Redesigning a minibinder against a Moritella transcriptional regulator

A histidine in a loop, next to an arginine and a glutamate, marked one side of the binding site on this DNA-binding transcriptional regulator from Moritella. The site also included phenylalanines on strands and another polar loop. The binder was an 83-residue, three-helix minibinder. Computation decided whether each swap strengthened, weakened or preserved binding, and it supplied the structures too; nothing was measured.

Target sequence: MVIPTDPNLIYFRKRIRILNALGPYLREHNCQPTSFYFDCFSVCIDANIESQEREFYGWWLEMNLVDDTFEYQYQFGTYNKAGKWLVTPIPKTLQRDVTKSLNVFYEKLSVCLTEQLNFNLKPSSILAKTLILSAA

Starting binder: MAEELDDWEIEFYSLFAYIRGLSSAKEKSGGILSDYRKAYRRASEIISYLLSYLESSGNKDKAARLQKDYERFVSILKKAVSR

The two are predicted to dock like this:
């Protein structure tokens, strides 16, 4: 390796291991040493469809490290039968369930980052103020 | 308790879409095999728990459907990993 070693490269595998312990949310193939990606397929759209073709409402969350602070952003939407993300309005009757799954995850993430990894967590500047998450 | 079982079942069926997403577009990082292994382990964990509960409660029809769906999930996953 010719390039000087970035400390974030050194800690990458440890951080992946710790973030994986939060649950089934982390997607390692989408992570970089300073960028971590999570998603959740929260609510099945139609359970009468064959198991391998079901689609889900859910969310993704990405956090990016700048100095000692992770900045997060997220979206609600749909995962189609091919697992592809589509930005779609969540029906009003399901918004509470999908939001709850994100809030449960965010609470775990916030504790992990601040208490285990000694990082700050704040919303990205591109998030609308009404979308800012808070730990209960 | 019934809400936790529903959440586990929802998660199990979401893993079908998840492994299809792994095979289609998100191949940029070195974690793809790790993500497949996590999906397999989680599906196996969920199914083991749900089948134990359903057998103890006498719900044979649902247990049979879950077992069939688990076998389908493993088949899809094995094909995806073997490429």
């Amino acid at each position: 390796m010719v390039i000087p070693t970035d400390p974030n490269l050194i800690y990458f595998r440890k951080r992946i291991r710790i973030l994986n312990a939060l649950g089934p949310y982390l997607r390692e193939h989408n992570c970089q040493p300073t960028s971590f990606y999570f998603d959740c397929f929260s609510v099945c759209i139609d359970a009468n469809i064959e198991s391998q073709e079901r689609e889900f409402y859910g969310w993704w969350l990405e956090m990016n490290l700048v100095d000692d602070t992770f900045e997060y952003q997220y979206q609600f939407g749909t995962y189609n039968k091919a697992g592809k993300w589509l930005v779609t309005p969540i029906p009003k009757t399901l918004q509470r369930d999908v939001t709850k799954s994100l809030n449960v995850f965010y609470e775990k993430l916030s504790v992990c980052l601040t208490e285990q990894l000694n990082f700050n967590l704040k919303p990205s500047s591109i998030l609308a103020k009404t979308l800012i998450l808070s730990a209960a | 308790m019934a809400e936790e079982l529903d959440d586990w079942e929802i998660e199990f069926y979401s893993l079908f879409a998840y492994i299809r997403g792994l095979s289609s577009a998100k191949e940029k990082s070195g974690g793809i095999l790790s993500d497949y292994r996590k999906a397999y382990r989680r599906a196996s964990e969920i199914i083991s728990y749900l089948l134990s509960y359903l057998e103890s409660s006498g719900n044979k029809d649902k247990a049979a459907r879950l077992q069939k769906d688990y076998e389908r999930f493993v088949s899809i996953l094995k094909k995806a990993v073997s490429r």

Binder helix 1 lay across target F41 and F56, helix 2 met target residues L26 to H29, and helix 3 reached target E50 to Q52. Each variant was built on and compared with the baseline, the best design up to that point. All swaps refer to the binder.

Mutant Y18L+S34A had greatly enhanced predicted binding and became the baseline. In helix 1, Y18 had rested against target R27 and F41, and the leucine kept the R27 contact. In helix 2, alanine gave up the hydrogen bond from S34 to target E28. Leucine may have fitted better beside the arginine's aliphatic stem, but neither swap was tested alone.

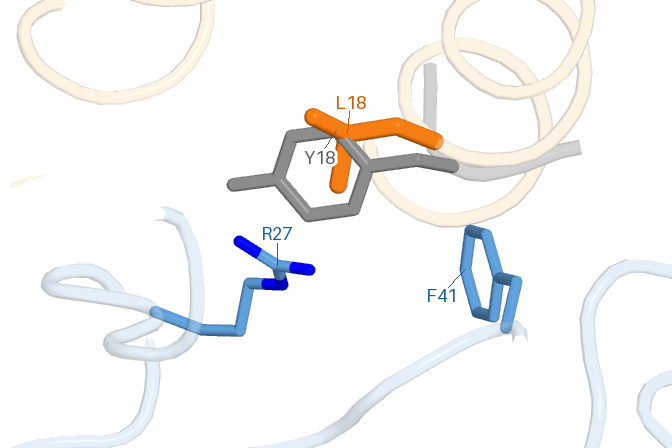
Y18L beside target R27 and F41, with the old side chain gray, the new one orange and target residues blue. Only one of the repeated predictions is pictured each time, with dashes for its possible hydrogen bonds; the discussion ignores those that don't recur across predictions.

On a quick pass, Y13N+K38I seemed to hurt predicted binding badly, and no reliable bound arrangement emerged. Y13 in helix 1 had lain against target S51 and R54. K38 in helix 2 had hydrogen-bonded to target N20 and the L26 backbone and formed a salt bridge with target E28. Asparagine lacks the ring's broad surface and isoleucine cannot make those polar bonds, so either loss could have been responsible.

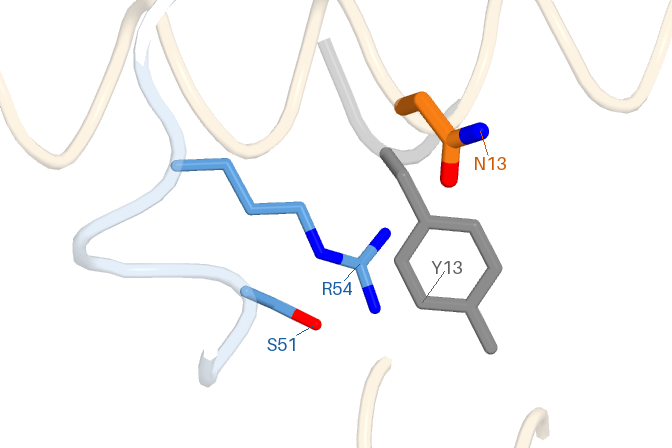
Y13N laid onto the baseline's pose, with target S51 and R54.

For A2K+Y49F, the computed result was rough parity with the baseline, which stayed in place. Neither position, in helices 1 and 2 respectively, touched the target consistently before or after.

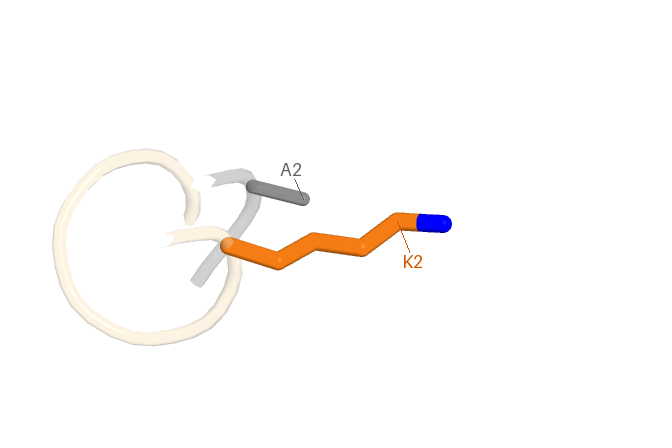
A2K, with no target residue close enough to draw.

The F16A+L18Y+R72Q variant showed poorer predicted binding and was dropped. Alanine lost the packing of F16 against target S51 and Q52. Glutamine in helix 3 lost the salt bridge from R72 to target E50, and binder R20 lost several contacts as well. The restored Y18 touched target R27 and F41 and hydrogen-bonded to H29, so extra contacts at one position did not guarantee a better design.

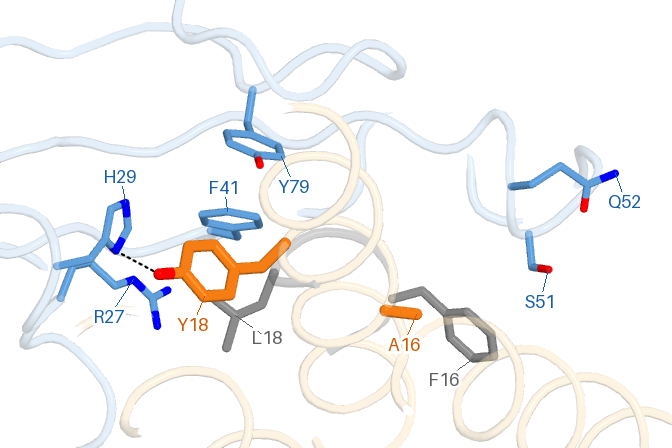
L18Y and F16A, with target R27, H29, F41, S51, Q52 and Y79.

Mutant L22E+I76L had sharply diminished predicted binding, with no dependable placement on the target. L22 in helix 1 had leaned on target H29, and I76 in helix 3 on target Q52. A charge in place of a hydrophobic contact, close to the acidic target E28, seemed the likelier problem, though the swaps were not separated.

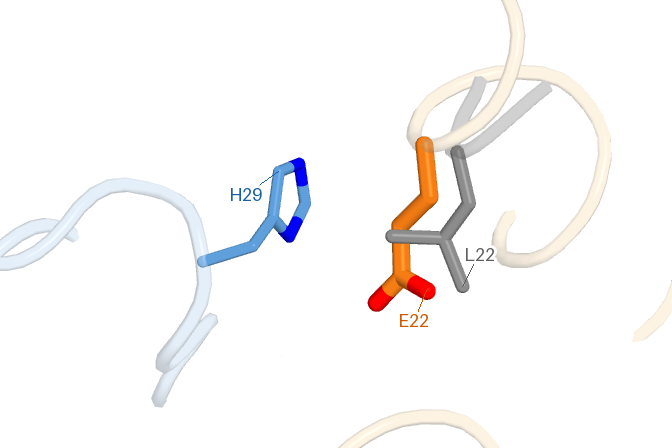
L22E beside target H29.

A quick look at S14G+G30E suggested that it helped modelled binding, and both swaps were carried forward. S14 had packed against target F41 and F56, whereas glycine only grazed them. Position 30 in helix 2 had no stable contact with either side chain in this comparison. Taking a hydroxyl away from the aromatic rings may have helped, as may replacing a helix glycine, but the contacts did not settle it.

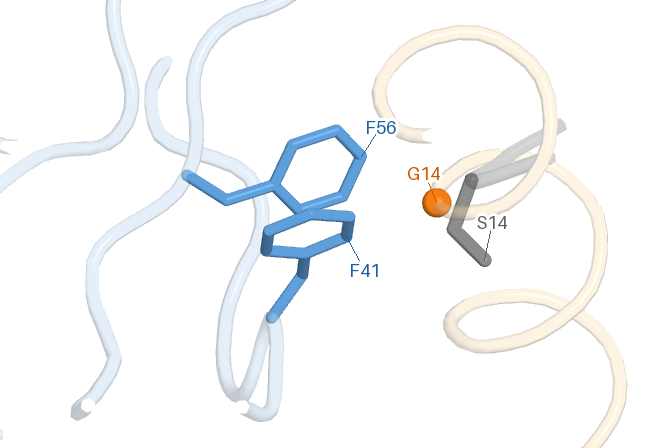
S14G beside target F41 and F56.

For Y13V+G21M, the prediction was a large loss relative to the baseline. Valine touched target R54 and F56 but no longer reached S51. Methionine, replacing a helix 1 glycine that had skimmed target Y79 and G83, pressed against F41 and Y79. Binder K38 also lost its salt bridge to target E28. The added hydrophobic contacts may have been a poor substitute for the tyrosine ring.

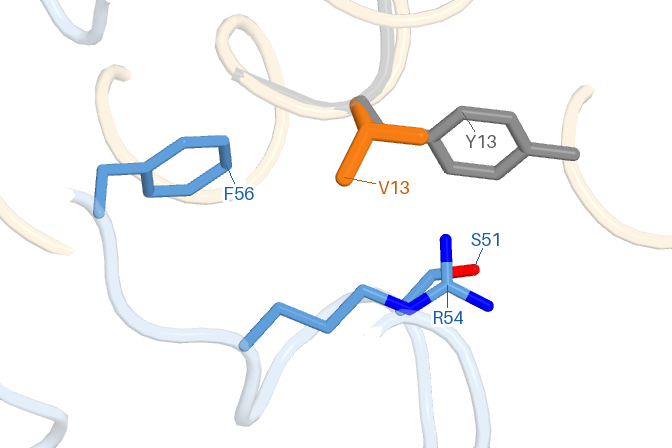
Y13V with target S51, R54 and F56.

The I10T+A17V+G21Q variant showed better predicted binding and took over as the baseline. All three swaps lay in helix 1. Threonine settled against target F56, which isoleucine had only brushed. Valine kept the alanine's contacts with target F41 and F56, though not Y79. Glutamine reached target G83 and hydrogen-bonded to its backbone. Elsewhere, binder R72 gained a hydrogen bond to target S51 and R20 lost one to the target N80 backbone. Nonpolar packing on the rings with a polar bond beside them was a plausible explanation, with no single swap isolated.

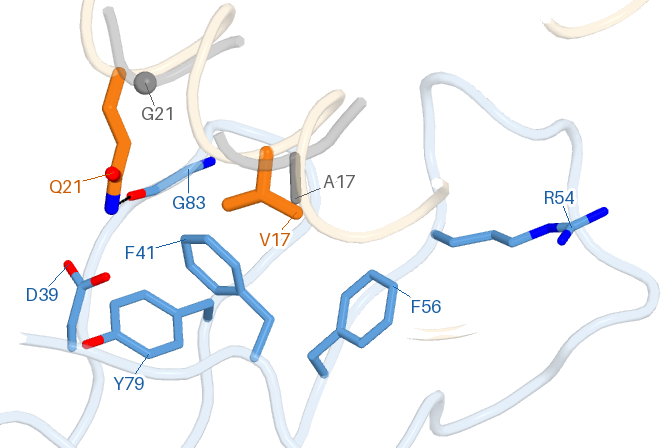
A17V and G21Q among target D39, F41, R54, F56, Y79 and G83.

Mutant R20L+D35N had severely diminished predicted binding, and its position on the target was uncertain. R20 in helix 1 had hydrogen-bonded to the backbone of target Q52, R54 and K81, which a leucine side chain cannot do. D35 in helix 2 had bonded to target H29 and the backbone of E28 and H29. Asparagine removed a like charge near target E28, but it also replaced an acceptor oxygen with a donor group, which may have upset that network.

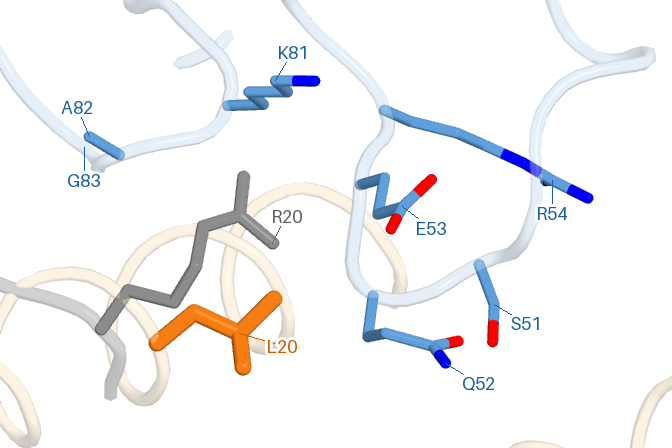
R20L laid onto the baseline's pose, with target S51 to R54 and K81 to G83.

At a glance, A2K+A25I+S56A seemed neutral for predicted binding and was not kept. Isoleucine, in the loop after helix 1, just brushed target H29. Positions 2 and 56 remained without lasting contacts.

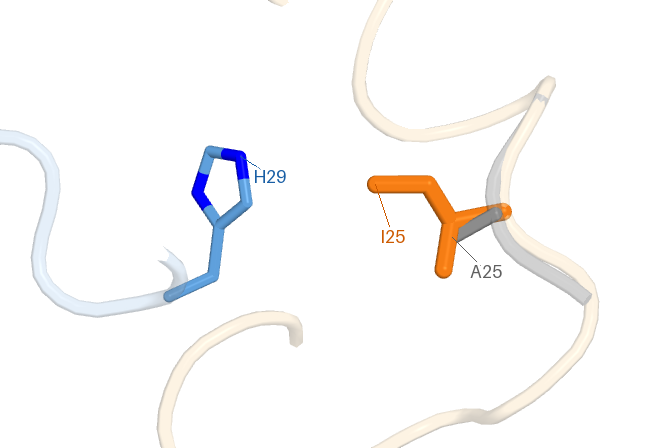
A25I near target H29.

With M1G+V17L, computed binding came out about level with the baseline, which was retained. Leucine kept target F41 and F56 and extended to Y79 and G83, while binder R72 lost its bond to target S51. Position 1 stayed out of the interface. There appeared to be room for a larger side chain at 17, but no clear reward.

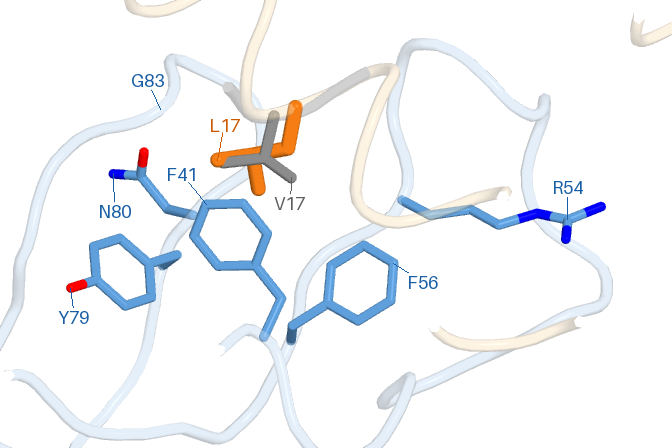
V17L with target F41, R54, F56, Y79, N80 and G83.

The D35Q+K38E variant showed weaker predicted binding and was set aside. Glutamine still lay along target R27 to H29 and bonded to the E28 backbone, but lost the hydrogen bonds to H29. Glutamate at 38 lost the lysine's bonds to target N20 and L26. A carboxylate cannot donate to a backbone carbonyl as lysine can, and target E28 may also have repelled it.

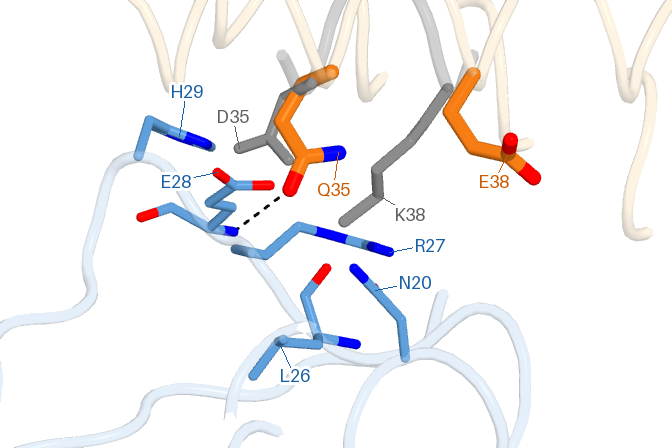
D35Q and K38E with target N20 and L26 to H29.

Mutant E4K+V17L roughly preserved predicted binding and was not adopted. Leucine again added target Y79 and G83, and the bond from binder R72 to target S51 again disappeared. The charge reversal at position 4, early in helix 1, involved no persistent contact.

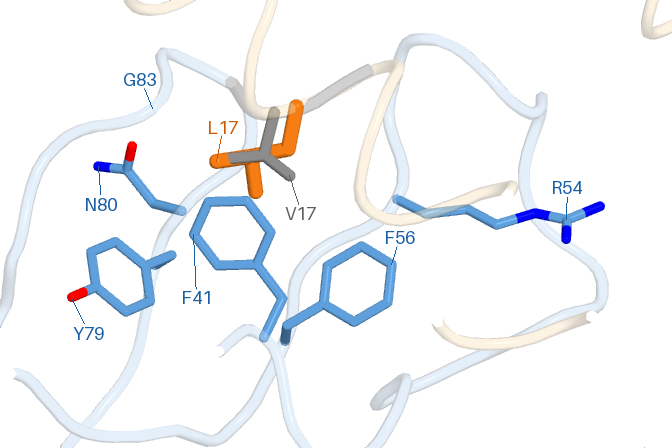
V17L among target F41, R54, F56, Y79, N80 and G83.

A quick pass on V17L+A25I+A80I suggested that it hurt modelled binding, so the baseline stood. L17 touched target F41, F56, K81 and G83, I25 grazed target H29, and position 80 in helix 3 stayed off the target. Binder E11, F16 and R20 lost contacts with target P24, Q52 and R54, respectively. Since the first two swaps had appeared in neutral variants, A80I or the combination may have shifted the helices.

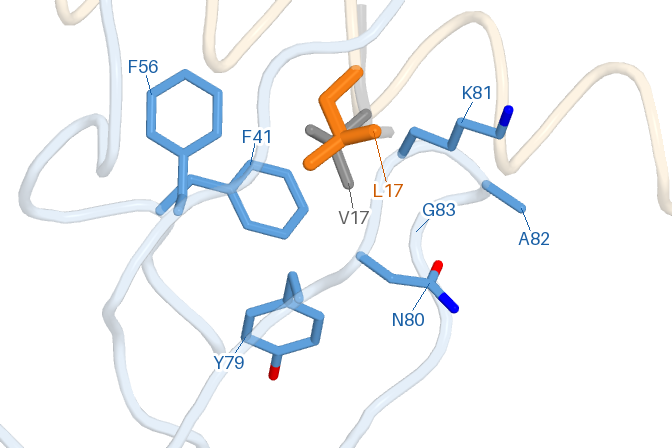
V17L with target F41, F56 and Y79 to G83.

For A2K+S48P, the prediction was near parity, leaving the baseline unchanged. Neither position engaged the target, although binder D69 picked up a contact with target S51. Proline usually strains a helix, so its tolerance in helix 2 deserved caution.

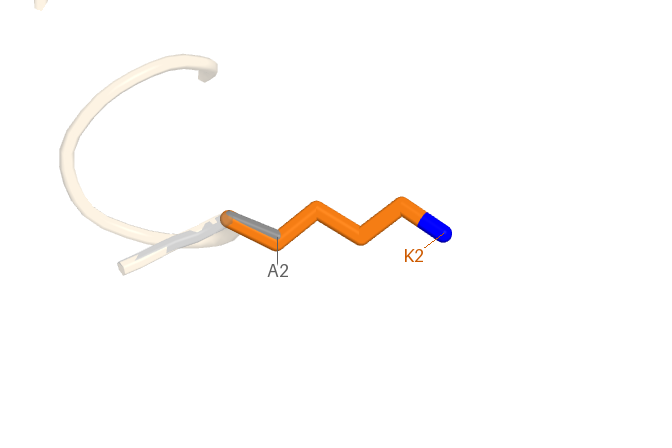
A2K, with no target residue near enough to show.

The A2K+E3K variant showed essentially unchanged predicted binding and was not carried forward. Neither lysine at the start of helix 1 found a regular partner, and binder I76 slipped off target Q52 at no evident cost.

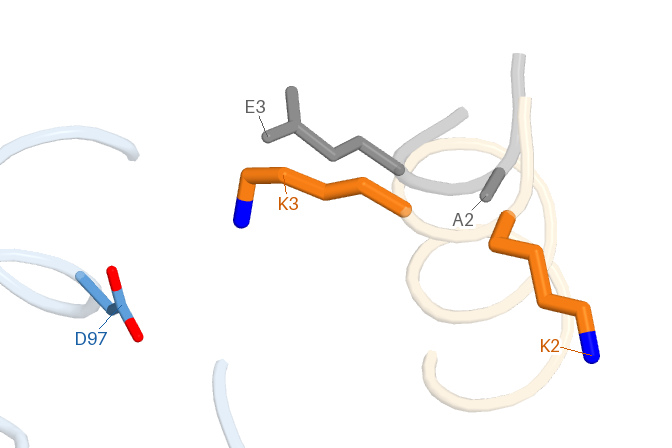
E3K and A2K, with target D97.

Mutant F16I+R20V left predicted binding about the same, and the baseline was kept. Isoleucine only skimmed target S51. Valine traded all the arginine's backbone hydrogen bonds for packing against target A82, and binder R72 and I76 lost their contacts with target E50 and Q52. The contacts did not explain this tolerance. It suggested that R20 was replaceable, and that D35N may have mattered in the earlier R20L+D35N result.

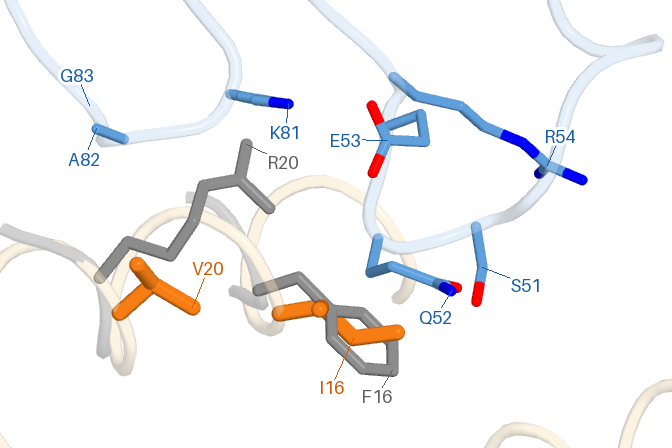
R20V and F16I, with target S51 to R54 and K81 to G83.

On a first look, R20W+I32M+K38M seemed to hurt predicted binding greatly, and it was discarded. Tryptophan retained only the backbone bond to target Q52. M32 in helix 2 rested on target H29, as isoleucine had. M38 lost the bonds to target N20 and L26 and made only glancing contact. Given the tolerance of valine at 20, the missing lysine amine or the tryptophan's bulk was a likelier cause than the loss of arginine.

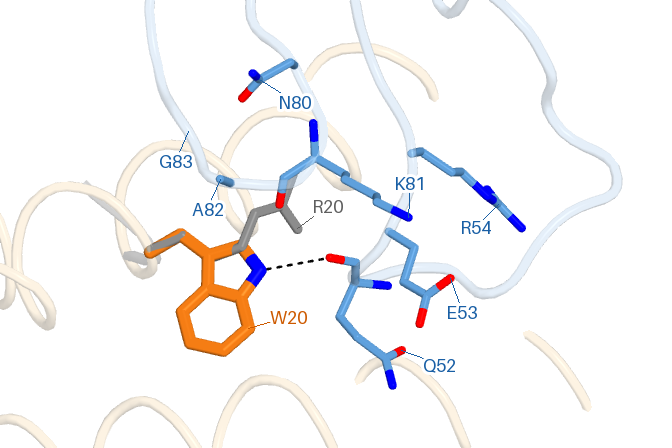
R20W with target Q52 to R54 and N80 to G83.

For Y13M+L22F, computed binding fell far below the baseline. Methionine touched target C44, R54 and F56 but, like valine, missed S51. Phenylalanine still packed against target H29, and binder I76 lost target Q52. The absent tyrosine was a recurring suspect, though crowding at 22 could not be excluded.

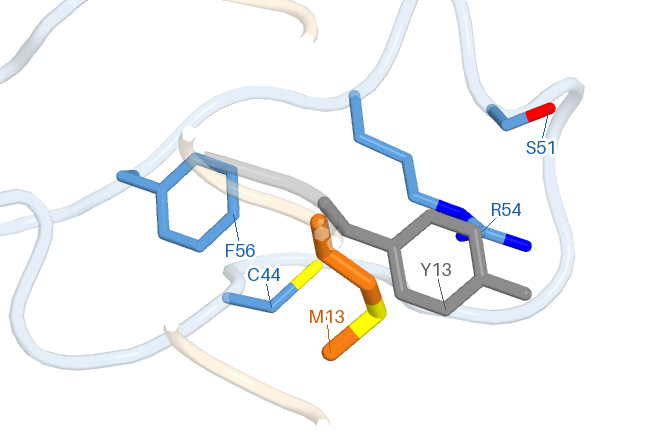
Y13M with target C44, S51, R54 and F56.

The best design overall was the one reached with I10T+A17V+G21Q, which also carried Y18L+S34A and S14G+G30E. Its predicted binding was far better than the start's, and its interface was modelled confidently. In that model, binder E30 formed a salt bridge with target R13, and L18 touched target F41 as well as R27.

Final binder: MAEELDDWETEFYGLFVLIRQLSSAKEKSEGILADYRKAYRRASEIISYLLSYLESSGNKDKAARLQKDYERFVSILKKAVSR

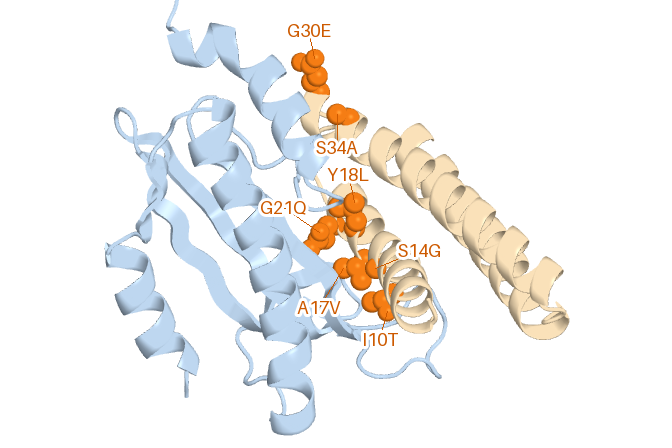
The final complex, with the target pale blue, the binder pale orange and side chains that differ from the start as orange spheres.

Overall, the predictions favored compact residues facing target F41 and F56: threonine at binder position 10, glycine at 14, valine or leucine at 17 and leucine at 18. Beside them, they favored Q21 bonding to the target G83 backbone and Y13 spanning target S51 and R54. Around target H29, the preferred arrangement was aliphatic packing from L22 and I32, with D35 accepting hydrogen bonds and K38 donating them to target N20 and L26. Binder E30 and R72 supplied opposite charges to target R13 and E50, though these pairs were not shown to be essential.

The changes to avoid were replacements of Y13, L22, D35 or K38, since every variant that altered one had worse predicted binding, always alongside other swaps. Positions 16 and 20 tolerated isoleucine and valine together, and swaps at the binder's N-terminus offered no evident gain.